# Reading a Two-Helix Binder Against a Peptidase A2 Domain

The target is the Peptidase A2 domain-containing protein from an unclassified Chloroflexota bacterium.

Target sequence: MTEEPNTWRVNYMLFRGHVSPVVWVHLFRDRAQAIEPAYVDSGAFYSIFDAEVAGALGLDFRRGRRVSVVSAGGQQVPLFLHTVGLQIGIFHIPAEIGFSDQLGIGFNLLGRYSVFNVLQFCFNDRDGELTVSRL

Starting binder sequence: MSKLEKKVFFLLSNIIQKYMDKDEKFADIQDELFKEVKKILTEKLNKLWEIEEEGGDEDDEEILEELVEELRREVASKYWELWLKKK

Every structure and every binding outcome described here is computed; none of it has been measured at the bench.

## The middle of helix 2, facing M13, F15, W24 and P37

Would you expect E24→D + F34→T to loosen this binder's hold on the target?

Prediction: Yes, it loosens, and the starting design remains the current lead. In that lead, the binder's F34 sits on helix 2 and packs on the target's M13, F15, W24 and P37. E24, in the loop between the helices, only grazes L14. The variant has no reliably placed interface, so its new contacts can't be read. A likely reason for the loss is that threonine is smaller and more polar than phenylalanine, a poor match for such a greasy patch. The two mutations come together, though, so neither can be blamed alone.

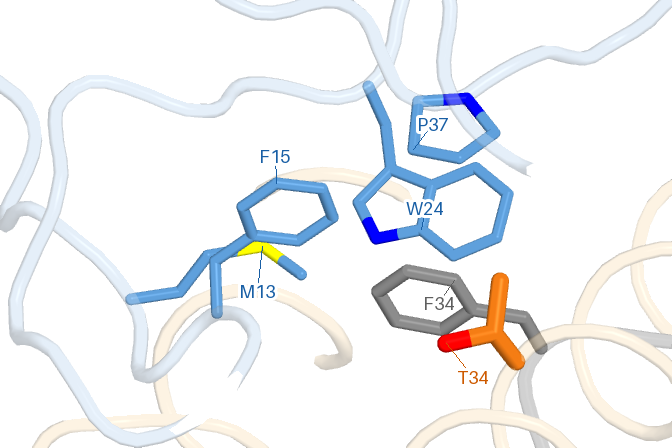
F34→T on the binder, with the old side chain in gray, the new one in orange and the target's M13, F15, W24 and P37 in blue. The close-ups each come from a single predicted structure, whose polar contacts are dashed; the text goes by what most predictions agree on, which may be fewer bonds.

Pick the right word for the binding of the D23→Q + F34→W + W49→Y variant: stronger or weaker?

Prediction: Neither; about equal, so the current lead stays. On helix 2, W34 keeps all four of F34's target neighbours and adds V22. Further along the same helix, W49 packs on the target's R31 and Q33, while Y49 makes only slight contact with them. In the loop, residue 23 brushes L14 before and after, and the binder's Q17 gains M13. One inference is that a large aromatic side chain still suits position 34, with the gains there offset by the weaker contact at 49.

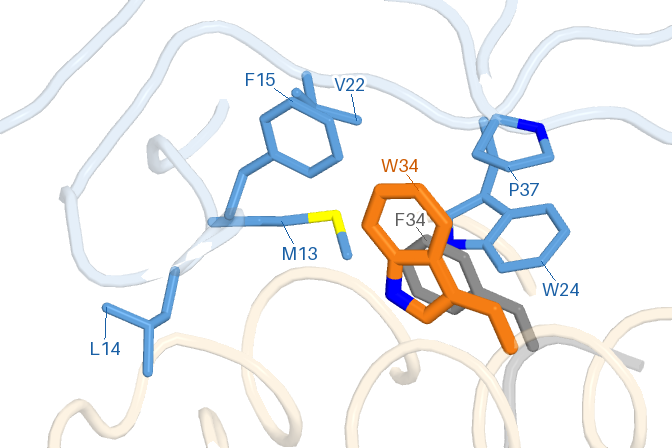
F34→W on the binder, shown with the target's M13, L14, F15, V22, W24 and P37.

How is the thermodynamic favourability of binding affected by F26→L + F34→V + L45→A?

Prediction: It goes down, and the current lead is kept. F34 has the same four neighbours as before. L45, lower on helix 2, packs on the target's Q33 and I35, and the loop's F26 lightly touches L14. All three replacements are smaller, and the model can't settle on a pose for them. Lost hydrophobic bulk is a reasonable suspect, but this step can't say which position matters most.

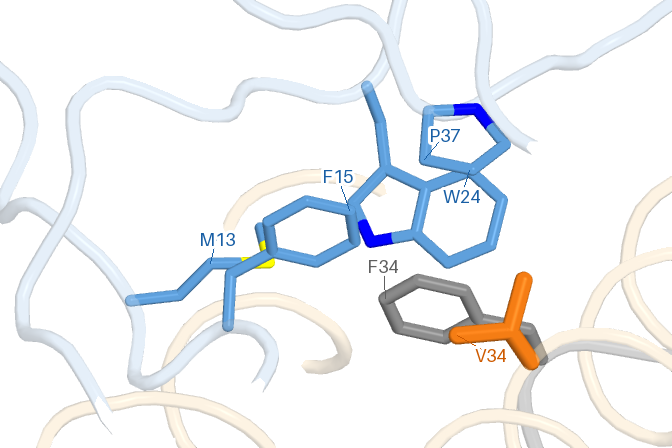
F34→V on the binder, shown with the target's M13, F15, W24 and P37.

## Q17, the loop and the lower half of helix 2

Characterise the binding outcome of Q17→G + W49→Q.

Prediction: Impaired binding; the current lead doesn't change. Q17 sits on helix 1, where it packs on the target's V10 and V23 while its side chain hydrogen-bonds to the backbone of N11 and V22. Glycine has no side chain with which to do either job. W49→Q also removes an aromatic ring that rests on R31 and Q33. No dependable pose emerges, so the Q17 explanation is an inference, and the share owed to each mutation is unknown.

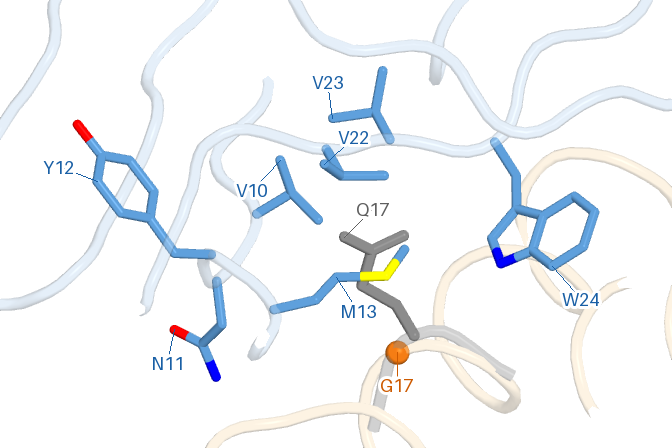
Q17→G on the binder, shown with the target's V10, N11, Y12, M13, V22, V23 and W24.

Would you expect K22→M + L45→D to loosen this binder's hold on the target?

Prediction: Yes, it loosens, and by a wide margin, so the current lead holds its place. K22, in the loop, packs on the target's V19, and L45 packs on Q33 and I35. The variant's interface can't be placed with confidence. Putting a charged aspartate where leucine had met I35 is probably costly, although the loss of lysine's positive charge in the loop could contribute too.

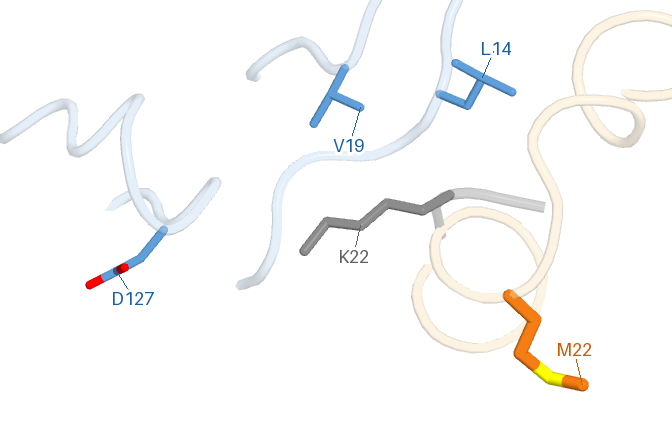
K22→M on the binder, with the variant laid onto the earlier design's pose, beside the target's L14, V19 and D127.

Pick the right word for the binding of the I16→A + L45→M variant: stronger or weaker?

Prediction: Stronger, by a large margin. This variant becomes the current lead, and both mutations are carried forward. On helix 1, A16 still packs on the target's W24, as I16 did. On helix 2, M45 keeps I35 but loses its packing on Q33. Elsewhere on the binder, F9 now reaches W24, N14 hydrogen-bonds to W8, and Q30 packs on L14. Perhaps the smaller alanine leaves more room around W24, but the contacts don't separate its effect from that of M45.

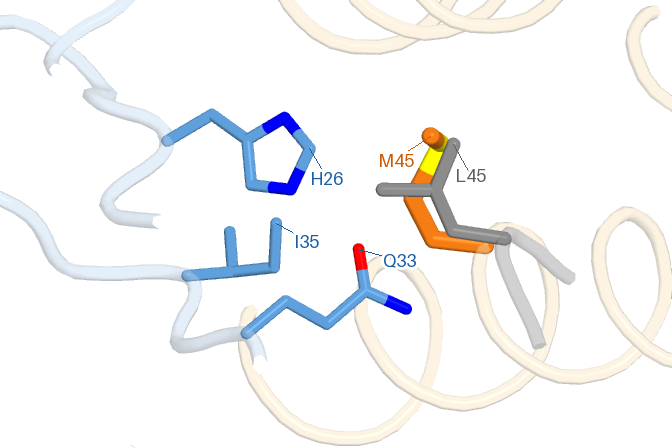
L45→M on the binder, shown with the target's H26, Q33 and I35.

## Helix 1's aromatic residues and their neighbours

How is the thermodynamic favourability of binding affected by F9→L + A27→Y?

Prediction: It goes down sharply, and the current lead stands. F9, on helix 1, packs on five target residues: W24, V25, H26, I35 and Q87. A27, near the start of helix 2, lightly touches L14. Leucine is still hydrophobic but lacks the aromatic ring, which may matter beside W24 and H26. With no trustworthy pose for the variant, and a bulky tyrosine arriving at the same time, that remains a suspicion.

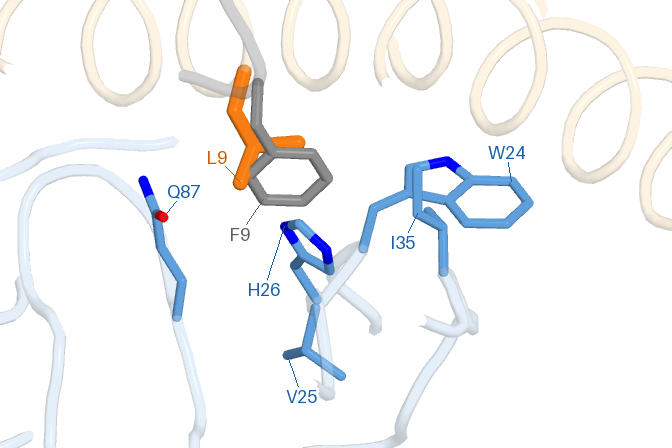
F9→L on the binder, shown with the target's W24, V25, H26, I35 and Q87.

Characterise the binding outcome of D21→E + M45→S.

Prediction: Badly impaired binding; the current lead is retained. In the loop, E21 keeps D21's hydrogen bond to the target's N11 and also packs on it. At 45, serine gives up methionine's packing on I35 for a hydrogen bond to Q33. F9 loses W24 and W49 loses A32. Since the contact at 21 survives, the small, polar serine is the likelier source of trouble, though the step doesn't isolate it.

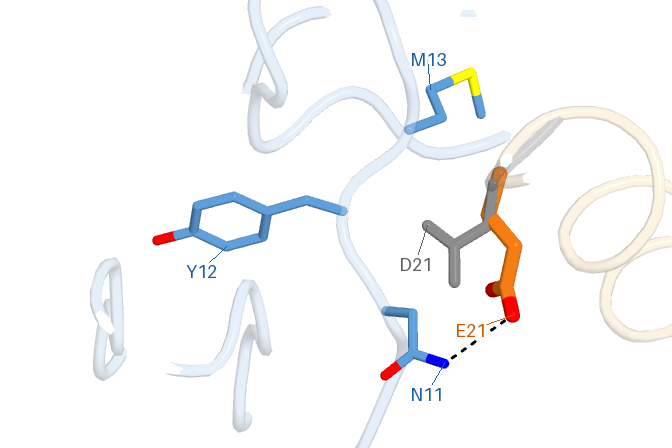
D21→E on the binder, shown with the target's N11, Y12 and M13.

Would you expect F9→G + Q30→Y to loosen this binder's hold on the target?

Prediction: Yes, it loosens greatly, and the current lead remains. Glycine removes the whole side chain that meets W24, V25, H26, I35 and Q87. On helix 2, Q30's side chain hydrogen-bonds to the backbone of the target's L14, R16 and G17, and also packs on L14 and F15. No clear pose is found for the variant. Loss of the F9 side chain is a plausible cause, but tyrosine at 30 may be just as much to blame.

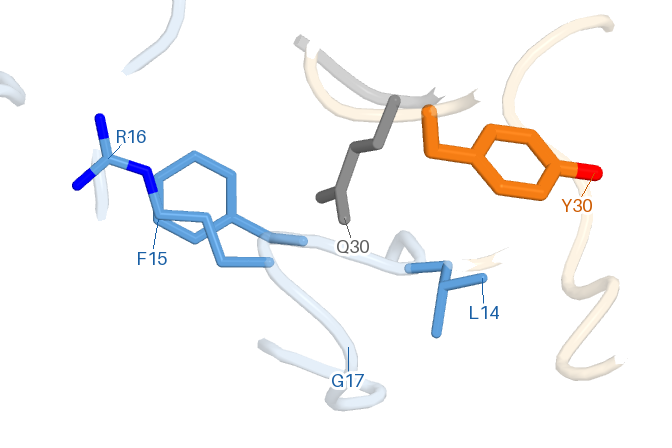
Q30→Y on the binder, shown with the target's L14, F15, R16 and G17.

Pick the right word for the binding of the F10→I + K22→E variant: stronger or weaker?

Prediction: Weaker, and by a lot, so the current lead is unchanged. F10, next to F9 on helix 1, packs on the target's W8, G89 and I90; I10 keeps G89 and I90 but loses W8. In the loop, K22 had only grazed L14, and E22 makes no steady contact at all. W49 also lets go of Q33. The missing aromatic ring may explain the lost W8 contact, but the reversed charge at 22 is an equally open suspect.

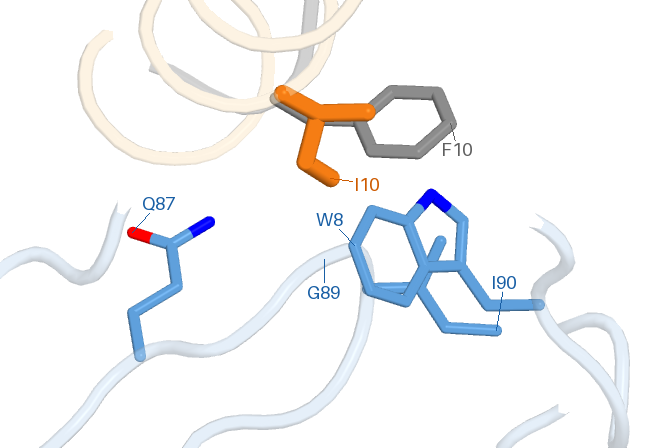
F10→I on the binder, shown with the target's W8, Q87, G89 and I90.

How is the thermodynamic favourability of binding affected by F9→Q + Q30→Y?

Prediction: It goes down, again by a large amount, and the current lead survives. The same two positions change as in the earlier glycine variant, but here residue 9 keeps a sizeable side chain. Glutamine is polar, however, and F9's surroundings include W24, V25 and I35, so a mismatch in polarity is a fair inference. Q30→Y is present both times and the pose is again unclear, so the two positions still can't be told apart.

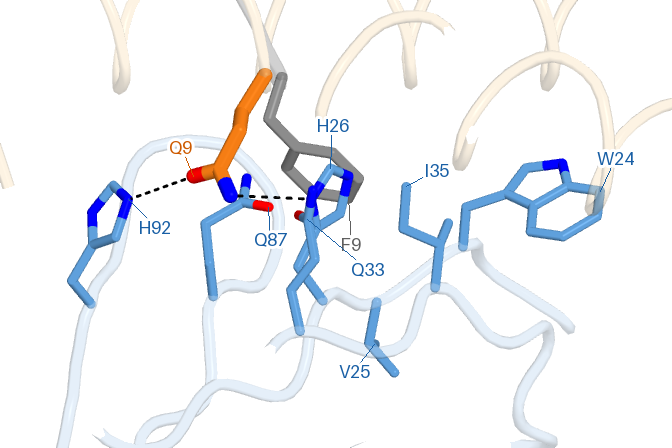
F9→Q on the binder, shown with the target's W24, V25, H26, Q33, I35, Q87 and H92.

## Where both helices meet the strands

Characterise the binding outcome of Q17→K + L41→N.

Prediction: Severely impaired binding, with no change of lead. Q17 packs on the target's V10 and W24, and its side chain bonds to the backbone of N11 and V22. On helix 2, L41 packs on W24 and I35. The model finds no firm pose for the variant. Polar asparagine is probably a poor partner for W24 and I35, while lysine brings a charge to a position where neutral glutamine already fits. Either could be the larger cost.

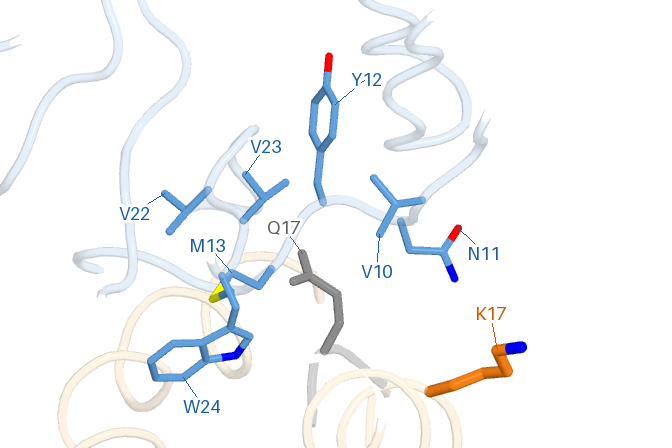
Q17→K on the binder, with the variant laid onto the earlier design's pose, beside the target's V10, N11, Y12, M13, V22, V23 and W24.

Would you expect K6→H + F34→I to loosen this binder's hold on the target?

Prediction: No, it tightens it, and by a large margin. The variant takes over as the current lead, with both mutations kept. On helix 1, H6 retains K6's backbone hydrogen bond to the target's Q87 and its packing on H92. It adds a side-chain hydrogen bond to Q87 and packing on F28 and Q87. On helix 2, I34 still covers M13, F15, W24 and P37, giving up only V22. In the loop, K22 gains N11, and D21 pairs backbone to backbone with L14; on helix 2, D31 bonds to R16's backbone. A16 loses its firm packing on W24. Histidine's aromatic, polar ring probably suits this mixed spot, but the gain belongs to the pair.

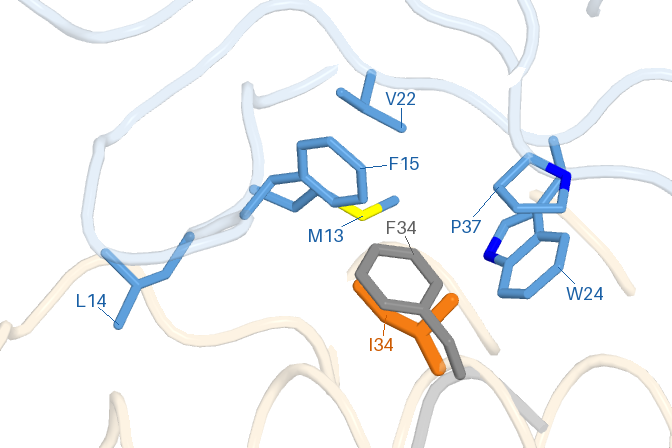
F34→I on the binder, shown with the target's M13, L14, F15, V22, W24 and P37.

## The loop and the ends of helix 2

Pick the right word for the binding of the K22→R + D31→E + W49→Q variant: stronger or weaker?

Prediction: Stronger, plainly though not hugely. It becomes the current lead, and all three mutations go forward. In the loop, R22 keeps K22's side-chain bonds to the backbone of the target's D127 and G128, and its packing on N11 and V19, but loses Y12. On helix 2, E31 swaps D31's contacts for a salt bridge with R16. Q49 trades W49's packing on R31 and A32 for hydrogen bonds to R31's backbone and to Q33. Q30 and E53 gain contacts with L14 and R31, while D21 loses its backbone pairing with L14. The new polar contacts may account for the gain, though it can't be divided among the three mutations.

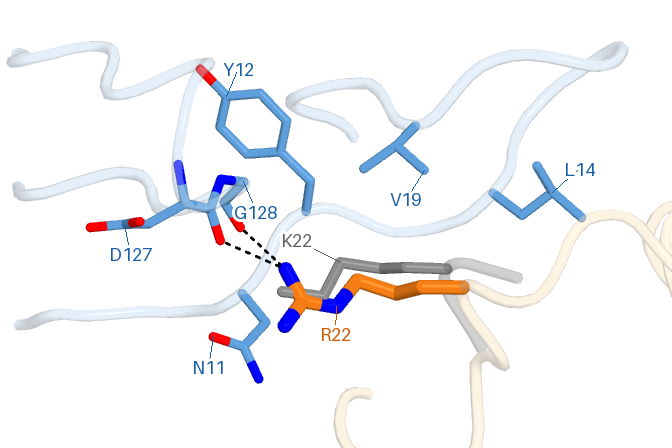
K22→R on the binder, shown with the target's N11, Y12, L14, V19, D127 and G128.

How is the thermodynamic favourability of binding affected by M45→Y + E53→D?

Prediction: It goes down, and the current lead stays put. Y45 packs on more of the target than M45 does, touching H26, Q33 and I35, but the backbone hydrogen bond from 45 to Q33 disappears. Near the end of helix 2, D53 keeps E53's salt bridge with R31 but not its packing. Q30 loses its bond to L14's backbone, and S13 gains W24. The lost hydrogen bonds may outweigh the added packing.

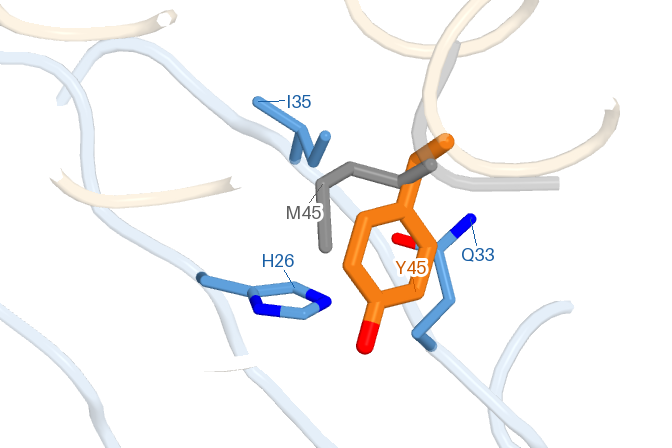
M45→Y on the binder, shown with the target's H26, Q33 and I35.

Characterise the binding outcome of A16→L + Q17→W + M45→Q.

Prediction: Heavily impaired binding; the lead is the same as before. A16 just grazes W24, Q17 packs on V10 and V23 and bonds to the backbone of N11 and V22, and M45 packs on I35. The variant's pose is uncertain. Two neighbouring residues on helix 1 become much bulkier, which probably crowds a spot where small alanine and polar glutamine fit. Polar glutamine at 45 may add to the loss.

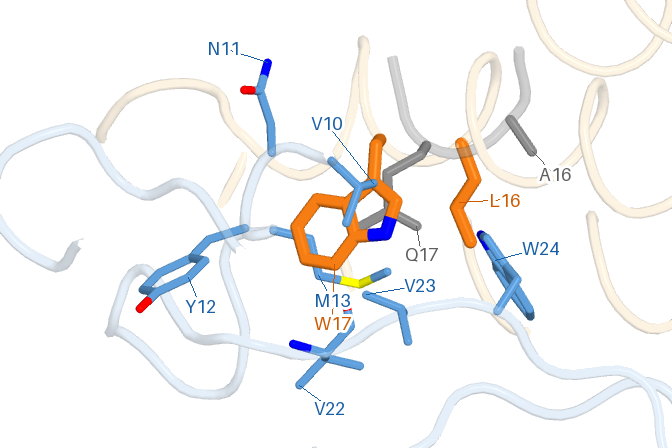
Q17→W and A16→L on the binder, with the variant laid onto the earlier design's pose, beside the target's V10, N11, Y12, M13, V22, V23 and W24.

## The end of helix 1 and its aromatic neighbour

Would you expect Y19→L + M20→Q + F26→Y to loosen this binder's hold on the target?

Prediction: No, the hold is unchanged, and so is the current lead. Residue 19, at the end of helix 1, has no steady target contact either way, and residue 26 in the loop merely brushes L14. The visible change is at 20, also in the loop: Q20 keeps M13 and adds packing and a hydrogen bond to W24. Meanwhile, E53 loses its packing on R31. These changes may simply cancel.

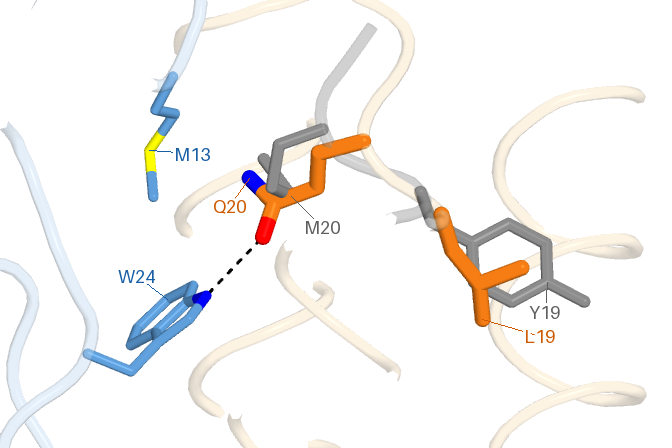
M20→Q and Y19→L on the binder, shown with the target's M13 and W24.

Pick the right word for the binding of the F10→Y + V37→A variant: stronger or weaker?

Prediction: Neither; about equal, and the current lead isn't replaced. Y10 packs on the target's G89 and I90 just as F10 does, which is reasonable for a side chain that stays aromatic. On helix 2, A37 still packs on W24 despite being smaller than valine. Q17 gains contact with W24, with no visible benefit overall.

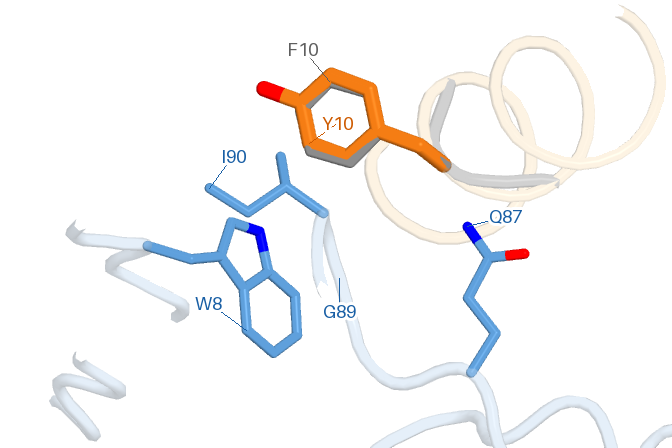
F10→Y on the binder, shown with the target's W8, Q87, G89 and I90.

How is the thermodynamic favourability of binding affected by S13→Q + M20→Q?

Prediction: It is essentially unaffected, and the current lead is kept. On helix 1, Q13 packs on W24, which S13 had only grazed. Q20 packs on M13 as M20 does, but the hydrogen bond to W24 seen with the earlier Q20 variant doesn't return. E24 gains G17, while N14 loses its bond to W8, and Q17 loses V10 and its bond to N11's backbone. Gains and losses seem to balance.

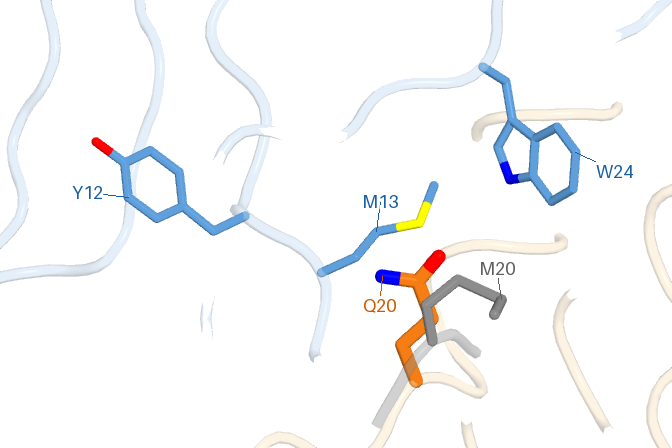
M20→Q on the binder, shown with the target's Y12, M13 and W24.

The overall best is therefore the lead set by K22→R + D31→E + W49→Q, which also carries I16→A, L45→M, K6→H and F34→I. Its binding is predicted to be far stronger than the starting design's.

Final binder sequence: MSKLEHKVFFLLSNIAQKYMDRDEKFADIQEELIKEVKKILTEKMNKLQEIEEEGGDEDDEEILEELVEELRREVASKYWELWLKKK

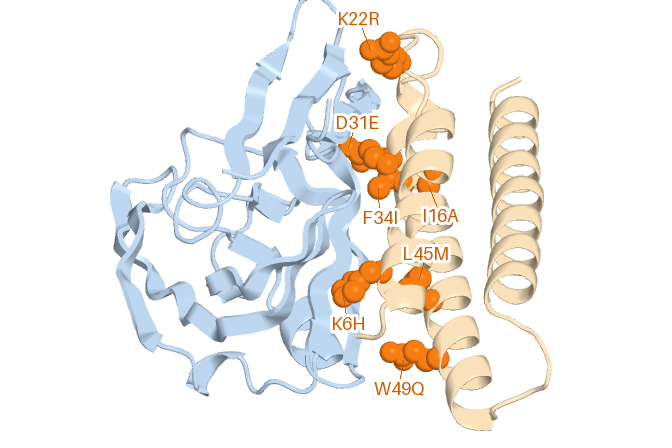
The whole final complex, with the target in pale blue, the binder in pale orange and the side chains that differ from the start as orange spheres.

## What this target wants from a binder

The predictions favor a hydrophobic stripe along both helices. On helix 1, keep phenylalanine at 9, facing W24, V25, H26, I35 and Q87: leucine, glycine and glutamine all accompany large predicted losses, though always with a second mutation. Position 10 accepts phenylalanine or tyrosine against G89 and I90; isoleucine appears only in a much weaker pair. On helix 2, position 34 needs hydrophobic bulk over M13, F15, W24 and P37. Isoleucine is in the best design and tryptophan holds level, while threonine and valine sit in weaker variants. At 45, methionine suits I35 best so far; alanine, serine, glutamine, aspartate and tyrosine all come with losses. Leucine at 41 is worth keeping against W24 and I35.

Polar positions matter just as much. Glutamine at 17 both packs and bonds to the backbone of N11 and V22, and glycine, lysine and tryptophan there all accompany losses. Beside it, small alanine at 16 looks safer than leucine. Glutamine at 30 reaches L14's backbone, and histidine at 6 suits Q87, F28 and H92.

Charge should answer charge: glutamate at 31 and 53 pairs with R16 and R31, and lysine at 38 pairs with E36. A basic residue at 22 suits the loop near D127, where methionine and glutamate appear only in much weaker variants. Position 49 depends on its context, since glutamine there belongs to both a losing and a winning combination. Position 20 tolerates methionine or glutamine.

What to avoid, then, is polar or shrunken side chains in the hydrophobic stripe, extra bulk around 16 and 17, and acidic residues at 22. Most of these lessons come from mutations made together, so each is best tested alone before it is trusted.